Student: The target is a MIP18 family-like domain-containing protein: MTKRQVEAVLRGVMDPELGVNIVDLGLIYKIEINEQETMSKVRIVMTLTTPGCPLGGWFVDKVTEAVAEGLKLDKSQVTVEISFDPPWNQELMSEEAKAQLGF

The starting nanobody is: QVQLQESGGGLVQAGGSLRLSCAASGNLDGIILSGWYRQAPGKERELVAGIFDDGNSFYADSVKGRFTISRDNAKNTVYLQMNSLKPEDTAVYYCAVVKEDARRRHGERTYWGQGTQVTVSS

Co-folded model of the target and the binder:
Amino acid sequence: MTKRQVEAVLRGVMDPELGVNIVDLGLIYKIEINEQETMSKVRIVMTLTTPGCPLGGWFVDKVTEAVAEGLKLDKSQVTVEISFDPPWNQELMSEEAKAQLGF
Amino acid sequence: QVQLQESGGGLVQAGGSLRLSCAASGNLDGIILSGWYRQAPGKERELVAGIFDDGNSFYADSVKGRFTISRDNAKNTVYLQMNSLKPEDTAVYYCAVVKEDARRRHGERTYWGQGTQVTVSS
């Protein structure tokens, strides 16, 4: 499995309020792949547009599911962490997302 | 730019089959992932199946063993064969493509089709 494949799968996860995928929103901070002879693990570090967003648990579940399904992993092989360091800001969005949202 | 056109949707009885097609046109270099998603009224859009550029395919648990994704590179078309259809498969089905563009700073973009309706009656 590759970092490109993980990122491509994550582009299928949409923010339900903004209608923009989470990669283009700049929510993905880190993708780490650790391939071992017996077990591979994927660690995703991501943020939310606001601290205390009520959808945080929903995003963790959706990202875990998307990576597990796309890479044919058990969900226990996927770790998703929420971080606000650094805090998210609108400059992290892709130019396409900024244009779509009117920036 | 990539344009995607879905076809093959319709009304079918439970237990029946449909085959969806997604024809792609435009600049098709650098496609990493092609996939099918669906959205029922009042629900979030969800993955159905995907196929990577290396040929590996994957499926949502709810459709494993019933649906098959495939690709015809000569026709630039991705198919979804849907067998043993259930009323809960009723949704608008969307084709999607993730493409890498090495000329862009963030390198990748998702393209969506307009959707095709699948309705499964009991």

Where do they meet?

Tutor: Mainly on the target's helices, where A8, V9 and G12 offer a nonpolar patch beside charged R4, E7 and R11. The binder's CDR2 also reaches target E69 to K72, and its CDR3 reaches target E96. Numbering is sequential along each chain, not an antibody scheme. All structures and binding effects here are computed predictions, not measurements.

Student: What does I32→W + E108→F do to the binder?

Tutor: I32, in CDR1, rests against target R4. E108, in CDR3, forms a salt bridge with target R11 but lies near negative E7. Predicted binding is much weaker, with no reliable pose. Two large rings may crowd the helix, though either alone could be responsible.

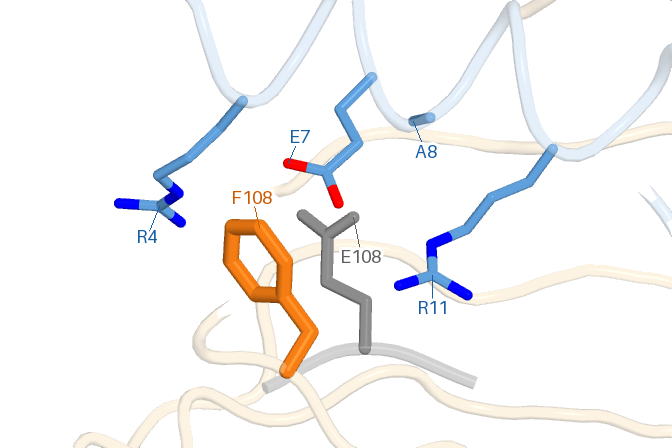
E108→F near target R4, E7 and R11, with the old side chain gray, the new one orange and target residues blue. Each close-up shows one of several predicted models, with close polar atoms joined by dashes; the text follows the consensus of the predictions, so the two can differ.

Student: And F52→T + D54→L, in CDR2?

Tutor: F52 covers target Q5 and V9, while D54 hydrogen-bonds to Q5. This variant is far less likely to bind, by the model, which cannot place it confidently. Threonine probably covers less surface, and leucine's side chain cannot hydrogen-bond.

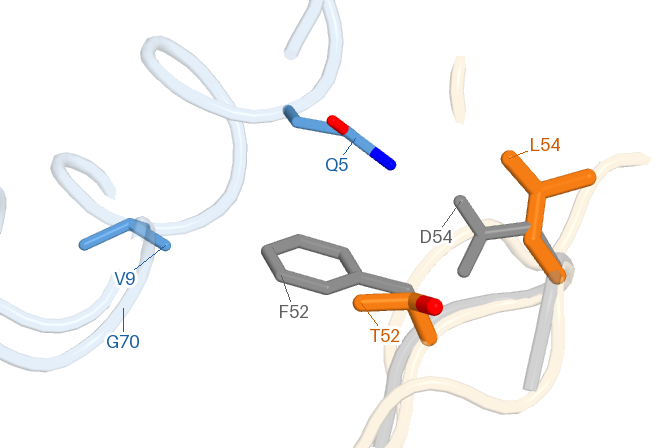
F52→T + D54→L on the earlier pose, beside target Q5, V9 and G70.

Student: What about D53→Q + T110→E?

Tutor: D53, in CDR2, pairs with target R4; T110, in CDR3, grazes target R11 and N21. Predicted binding falls sharply, and no clear pose emerges. Losing the salt bridge may hurt, or glutamate may fit poorly at 110.

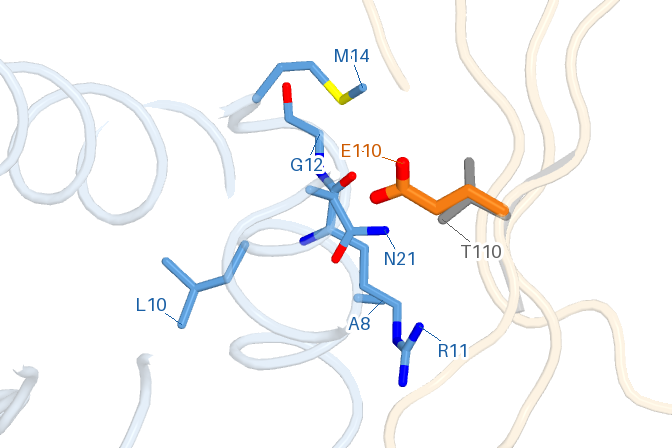
T110→E on the earlier pose, near target R11, M14 and N21.

Student: How does F52→L + R109→S fare?

Tutor: F52 lies on target Q5 and V9, whereas CDR3's R109 only brushes target R11 and E96. The model makes binding far less likely and leaves the placement uncertain. Leucine is still hydrophobic, so the ring's shape may matter, although losing arginine could contribute.

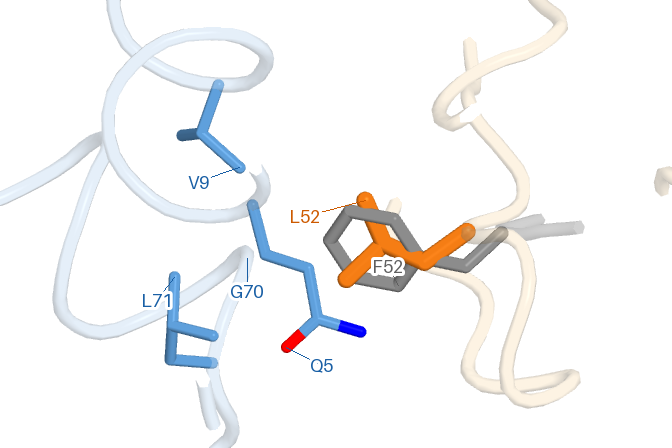
F52→L among target Q5, V9, G70 and L71.

Student: And I32→M + Y59→E?

Tutor: I32 touches target R4, and CDR2's Y59 skims target E69. Binding is predicted to be much weaker. M32 keeps its contact, while E59 has no steady partner. Binder L33 loses target V9, and binder D61 replaces L47 against target E69. Extra negative charge near that glutamate is a plausible cost.

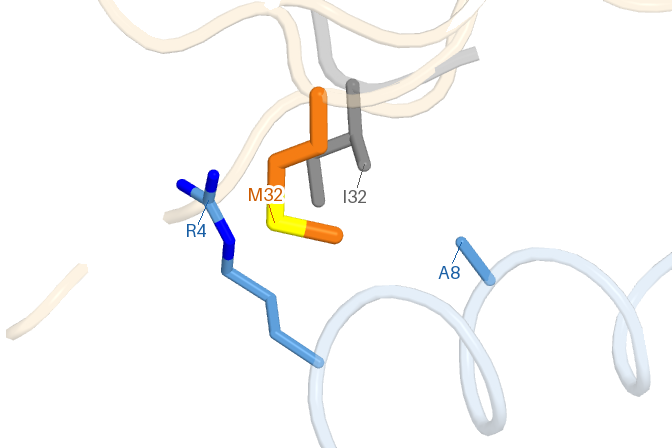
I32→M beside target R4 and A8.

Student: What happens with S57→K + Y59→V?

Tutor: S57, in CDR2, makes a backbone hydrogen bond to target K72, and Y59 hardly reaches target E69. Predicted binding is about unchanged, so the starting design remains the running best. K57 keeps the bond, presumably because it needs no particular side chain. V59 has no steady contact, suggesting the tyrosine is dispensable here.

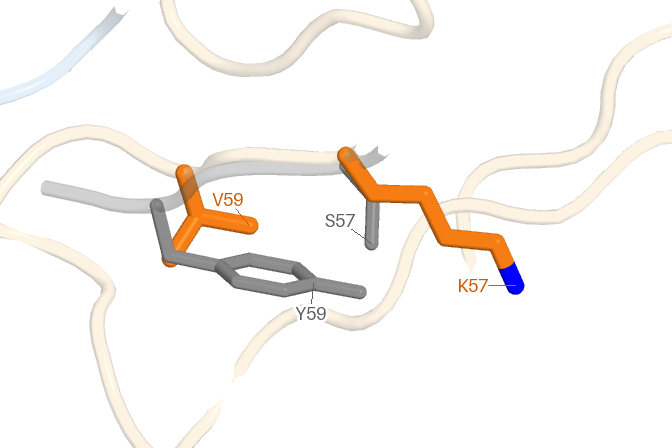
S57→K + Y59→V, with no target residue near enough to draw.

Student: And H106→T + T110→D, in CDR3?

Tutor: H106 leans on target S94, and T110 lightly touches target R11 and N21. Predicted binding is stronger, making this the running best. T106 hydrogen-bonds to target R11 and touches V23, while D110 forms a salt bridge with R11 despite nearby target D24. Target R4 trades binder D53 for G107 and E108. Better polar pairing around R11 probably helps, but neither substitution can take sole credit.

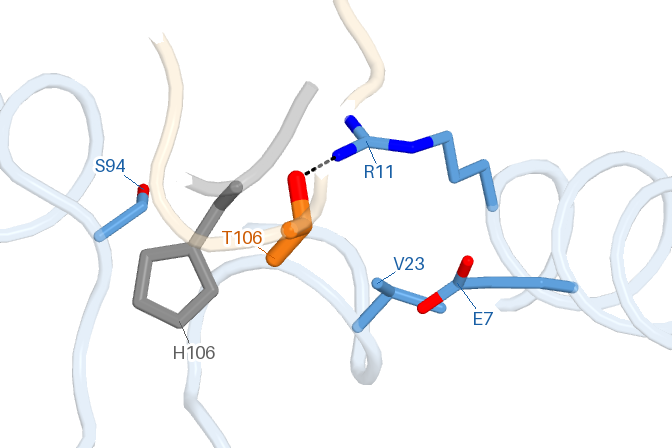
H106→T with target E7, R11, V23 and S94.

Student: Carrying those forward, what does F52→D + D110→L do?

Tutor: It replaces the ring over target Q5 and V9 and the acid paired with target R11. Modelled binding weakens greatly, with no dependable pose. The chemistry looks mismatched twice: a charge against valine, and a hydrocarbon where arginine had a countercharge.

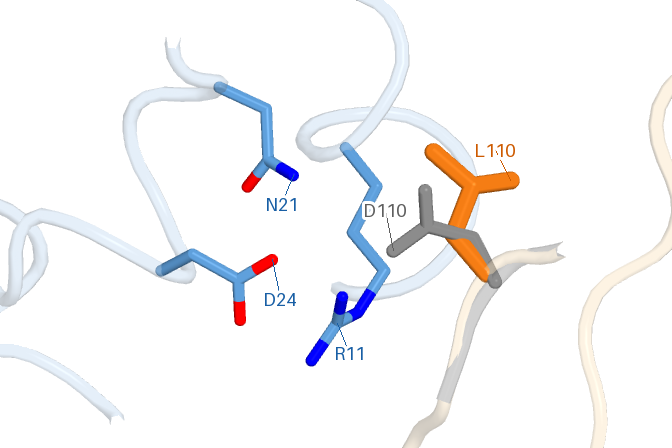
D110→L on the earlier pose, near target R11, N21 and D24.

Student: How about D53→H + D54→Q?

Tutor: D53 now lacks a steady partner, while D54 hydrogen-bonds to target Q5. By the model, this variant is much less likely to bind and has no settled placement. The contacts hardly explain so large a drop; perhaps these aspartates support CDR2's shape.

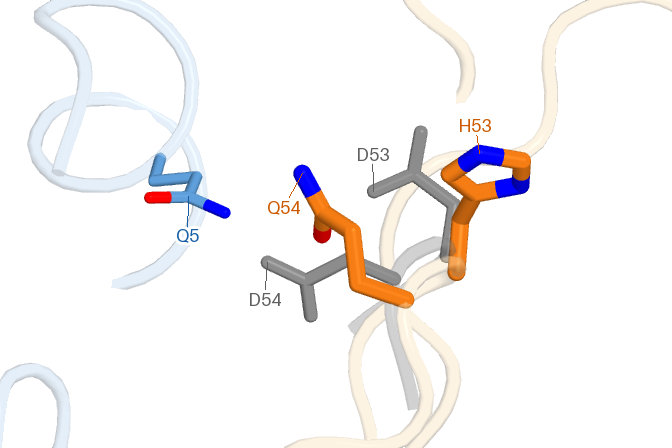
D53→H + D54→Q on the earlier pose, beside target Q5.

Student: And E100→Q + G107→Y?

Tutor: In CDR3, E100 now just grazes target R4, to which G107 makes a backbone hydrogen bond. Predicted binding is weaker. Q100 still grazes R4, but Y107 bonds to target E96 instead, and binder T106 loses its bond to target R11. Replacing flexible glycine may rearrange the loop at a cost the new contacts do not repay.

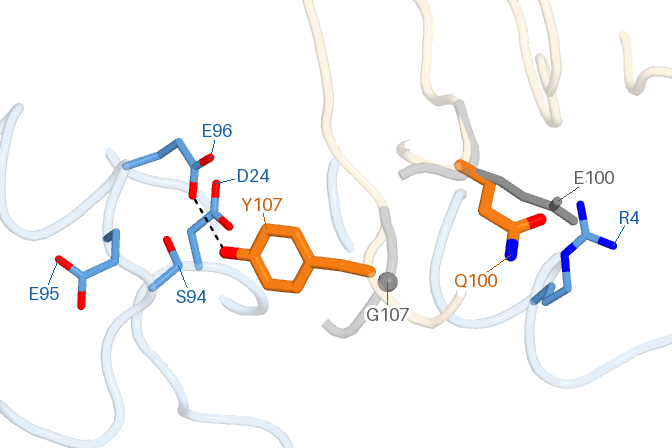
E100→Q + G107→Y with target R4, D24 and E96.

Student: What of F52→V + S57→N?

Tutor: F52 sits against target Q5 and V9, and S57 has its backbone bond to target K72. Expected binding drops steeply, and the pose is unresolved. Since position 57 tolerates lysine in another variant, losing the ring is the likelier cause.

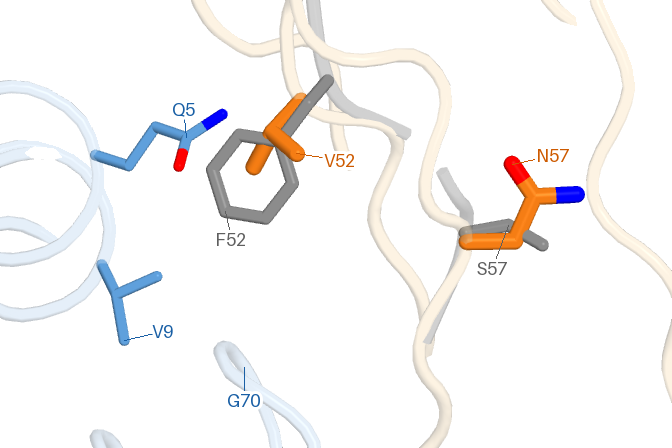
F52→V + S57→N on the earlier pose, near target Q5, V9 and G70.

Student: And R105→K + R109→L?

Tutor: CDR3's R105 hydrogen-bonds to the backbone of target E91 and L92; R109 brushes target R11 and E96. The prediction is much weaker binding. K105 holds no steady contact, L109 meets target Q100, and binder R104, T106 and G107 each lose a polar interaction. Lysine may be unable to reproduce the hydrogen bonds of arginine's branched tip, unsettling the loop.

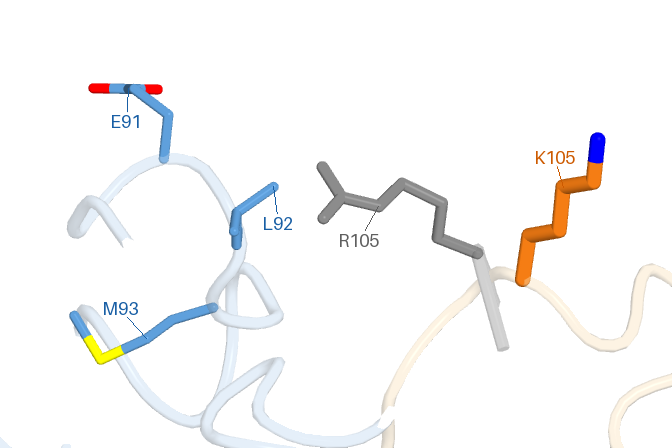
R105→K beside target E91, L92 and M93.

Student: What does V98→T + D110→E give?

Tutor: CDR3's V98 nestles against target A8 and R11, and D110 pairs with that arginine. Binding becomes far less likely, by the model, with no trustworthy pose. Threonine may put a hydroxyl in a nonpolar spot, while glutamate's extra length may misplace the charge.

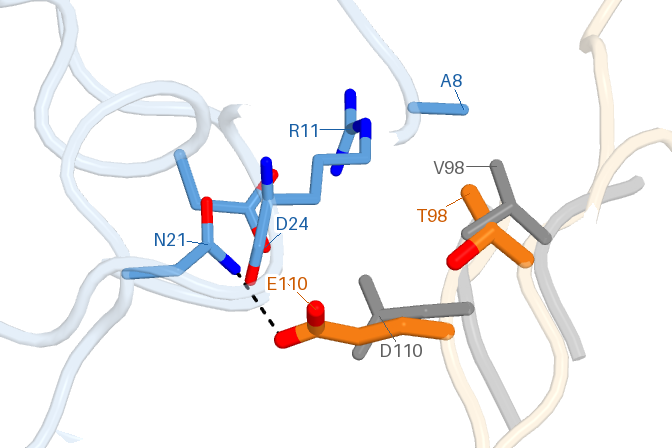
V98→T + D110→E with target A8, R11, N21 and D24.

Student: And F58→K + R104→N?

Tutor: F58, in CDR2, lies across target E69 and G70; R104, in CDR3, forms a salt bridge with target E96. Predicted binding is far weaker, and the model finds no convincing arrangement. Lysine might complement E69's charge, but probably cannot replace a flat ring over glycine. The lost bridge could also matter.

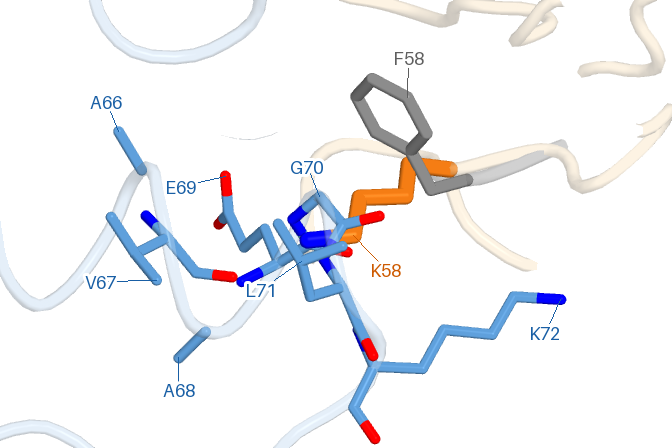
F58→K on the earlier pose, near target E69, G70 and K72.

Student: How about R104→S + E108→L?

Tutor: R104 pairs with target E96, and E108 bridges target R4 and R11 while sitting near E7. Predicted binding is much stronger, and this becomes the running best. L108 lies against target R4 and E7, keeping the backbone bond to R11, which S104 only skims. Binder R109 takes over the E96 bridge, and binder T106 gains a hydrogen bond to E7. Leucine plausibly removes repulsion while covering the carbon stretches of charged side chains, though serine's share cannot be separated.

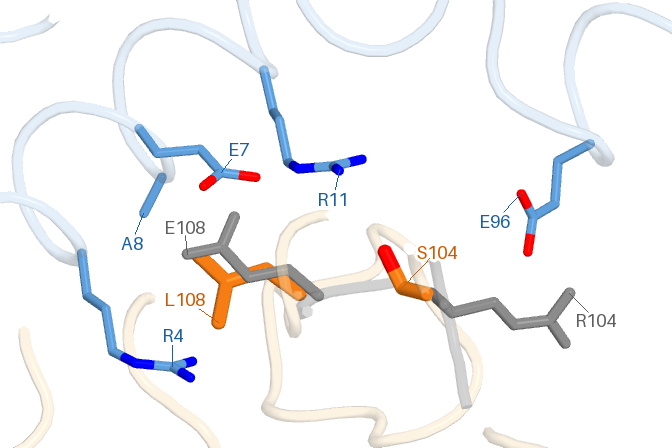
R104→S + E108→L with target R4, E7, R11 and E96.

Student: From there, what does F58→I + D110→S do?

Tutor: F58 covers target E69 and G70; D110 pairs with target R11 and hydrogen-bonds to N21. The variant is much less likely to bind, by the model. I58 touches only G70, S110 makes just a hydrogen bond to R11, and binder W112 loses target M14. Reduced coverage and the missing charge may both contribute.

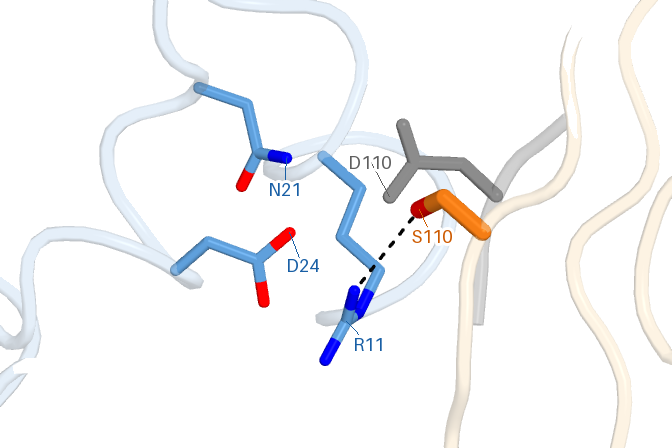
D110→S beside target R11, N21 and D24.

Student: Which design is best overall?

Tutor: The one carrying R104→S + H106→T + E108→L + T110→D, with much stronger predicted binding than the start and a confidently modelled interface: QVQLQESGGGLVQAGGSLRLSCAASGNLDGIILSGWYRQAPGKERELVAGIFDDGNSFYADSVKGRFTISRDNAKNTVYLQMNSLKPEDTAVYYCAVVKEDARSRTGLRDYWGQGTQVTVSS

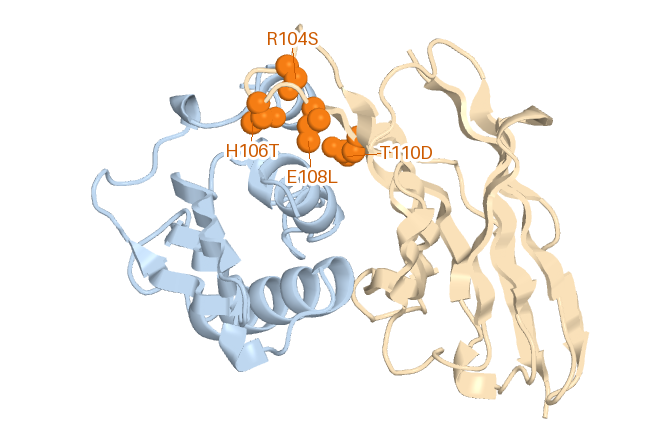
The final complex, with the target pale blue, the binder pale orange and side chains differing from the start as orange spheres.

Student: So what does this target want from a binder?

Tutor: The predictions favor short polar partners around target R11: threonine at binder position 106 and aspartate at 110. They favor leucine at 108 against target R4 and E7, with binder R109 pairing with target E96. Binder F52 and F58 supply aromatic rings over target V9 and G70 respectively, while binder L33 and V98 give nonpolar cover to target A8.

They disfavor variants that replace either phenylalanine, lengthen or neutralize binder D110, or give up binder R105 or G107. Large rings at 32 and 108 together, or an acid at 59, also look risky. Because the substitutions come in pairs, each single-position preference remains an inference.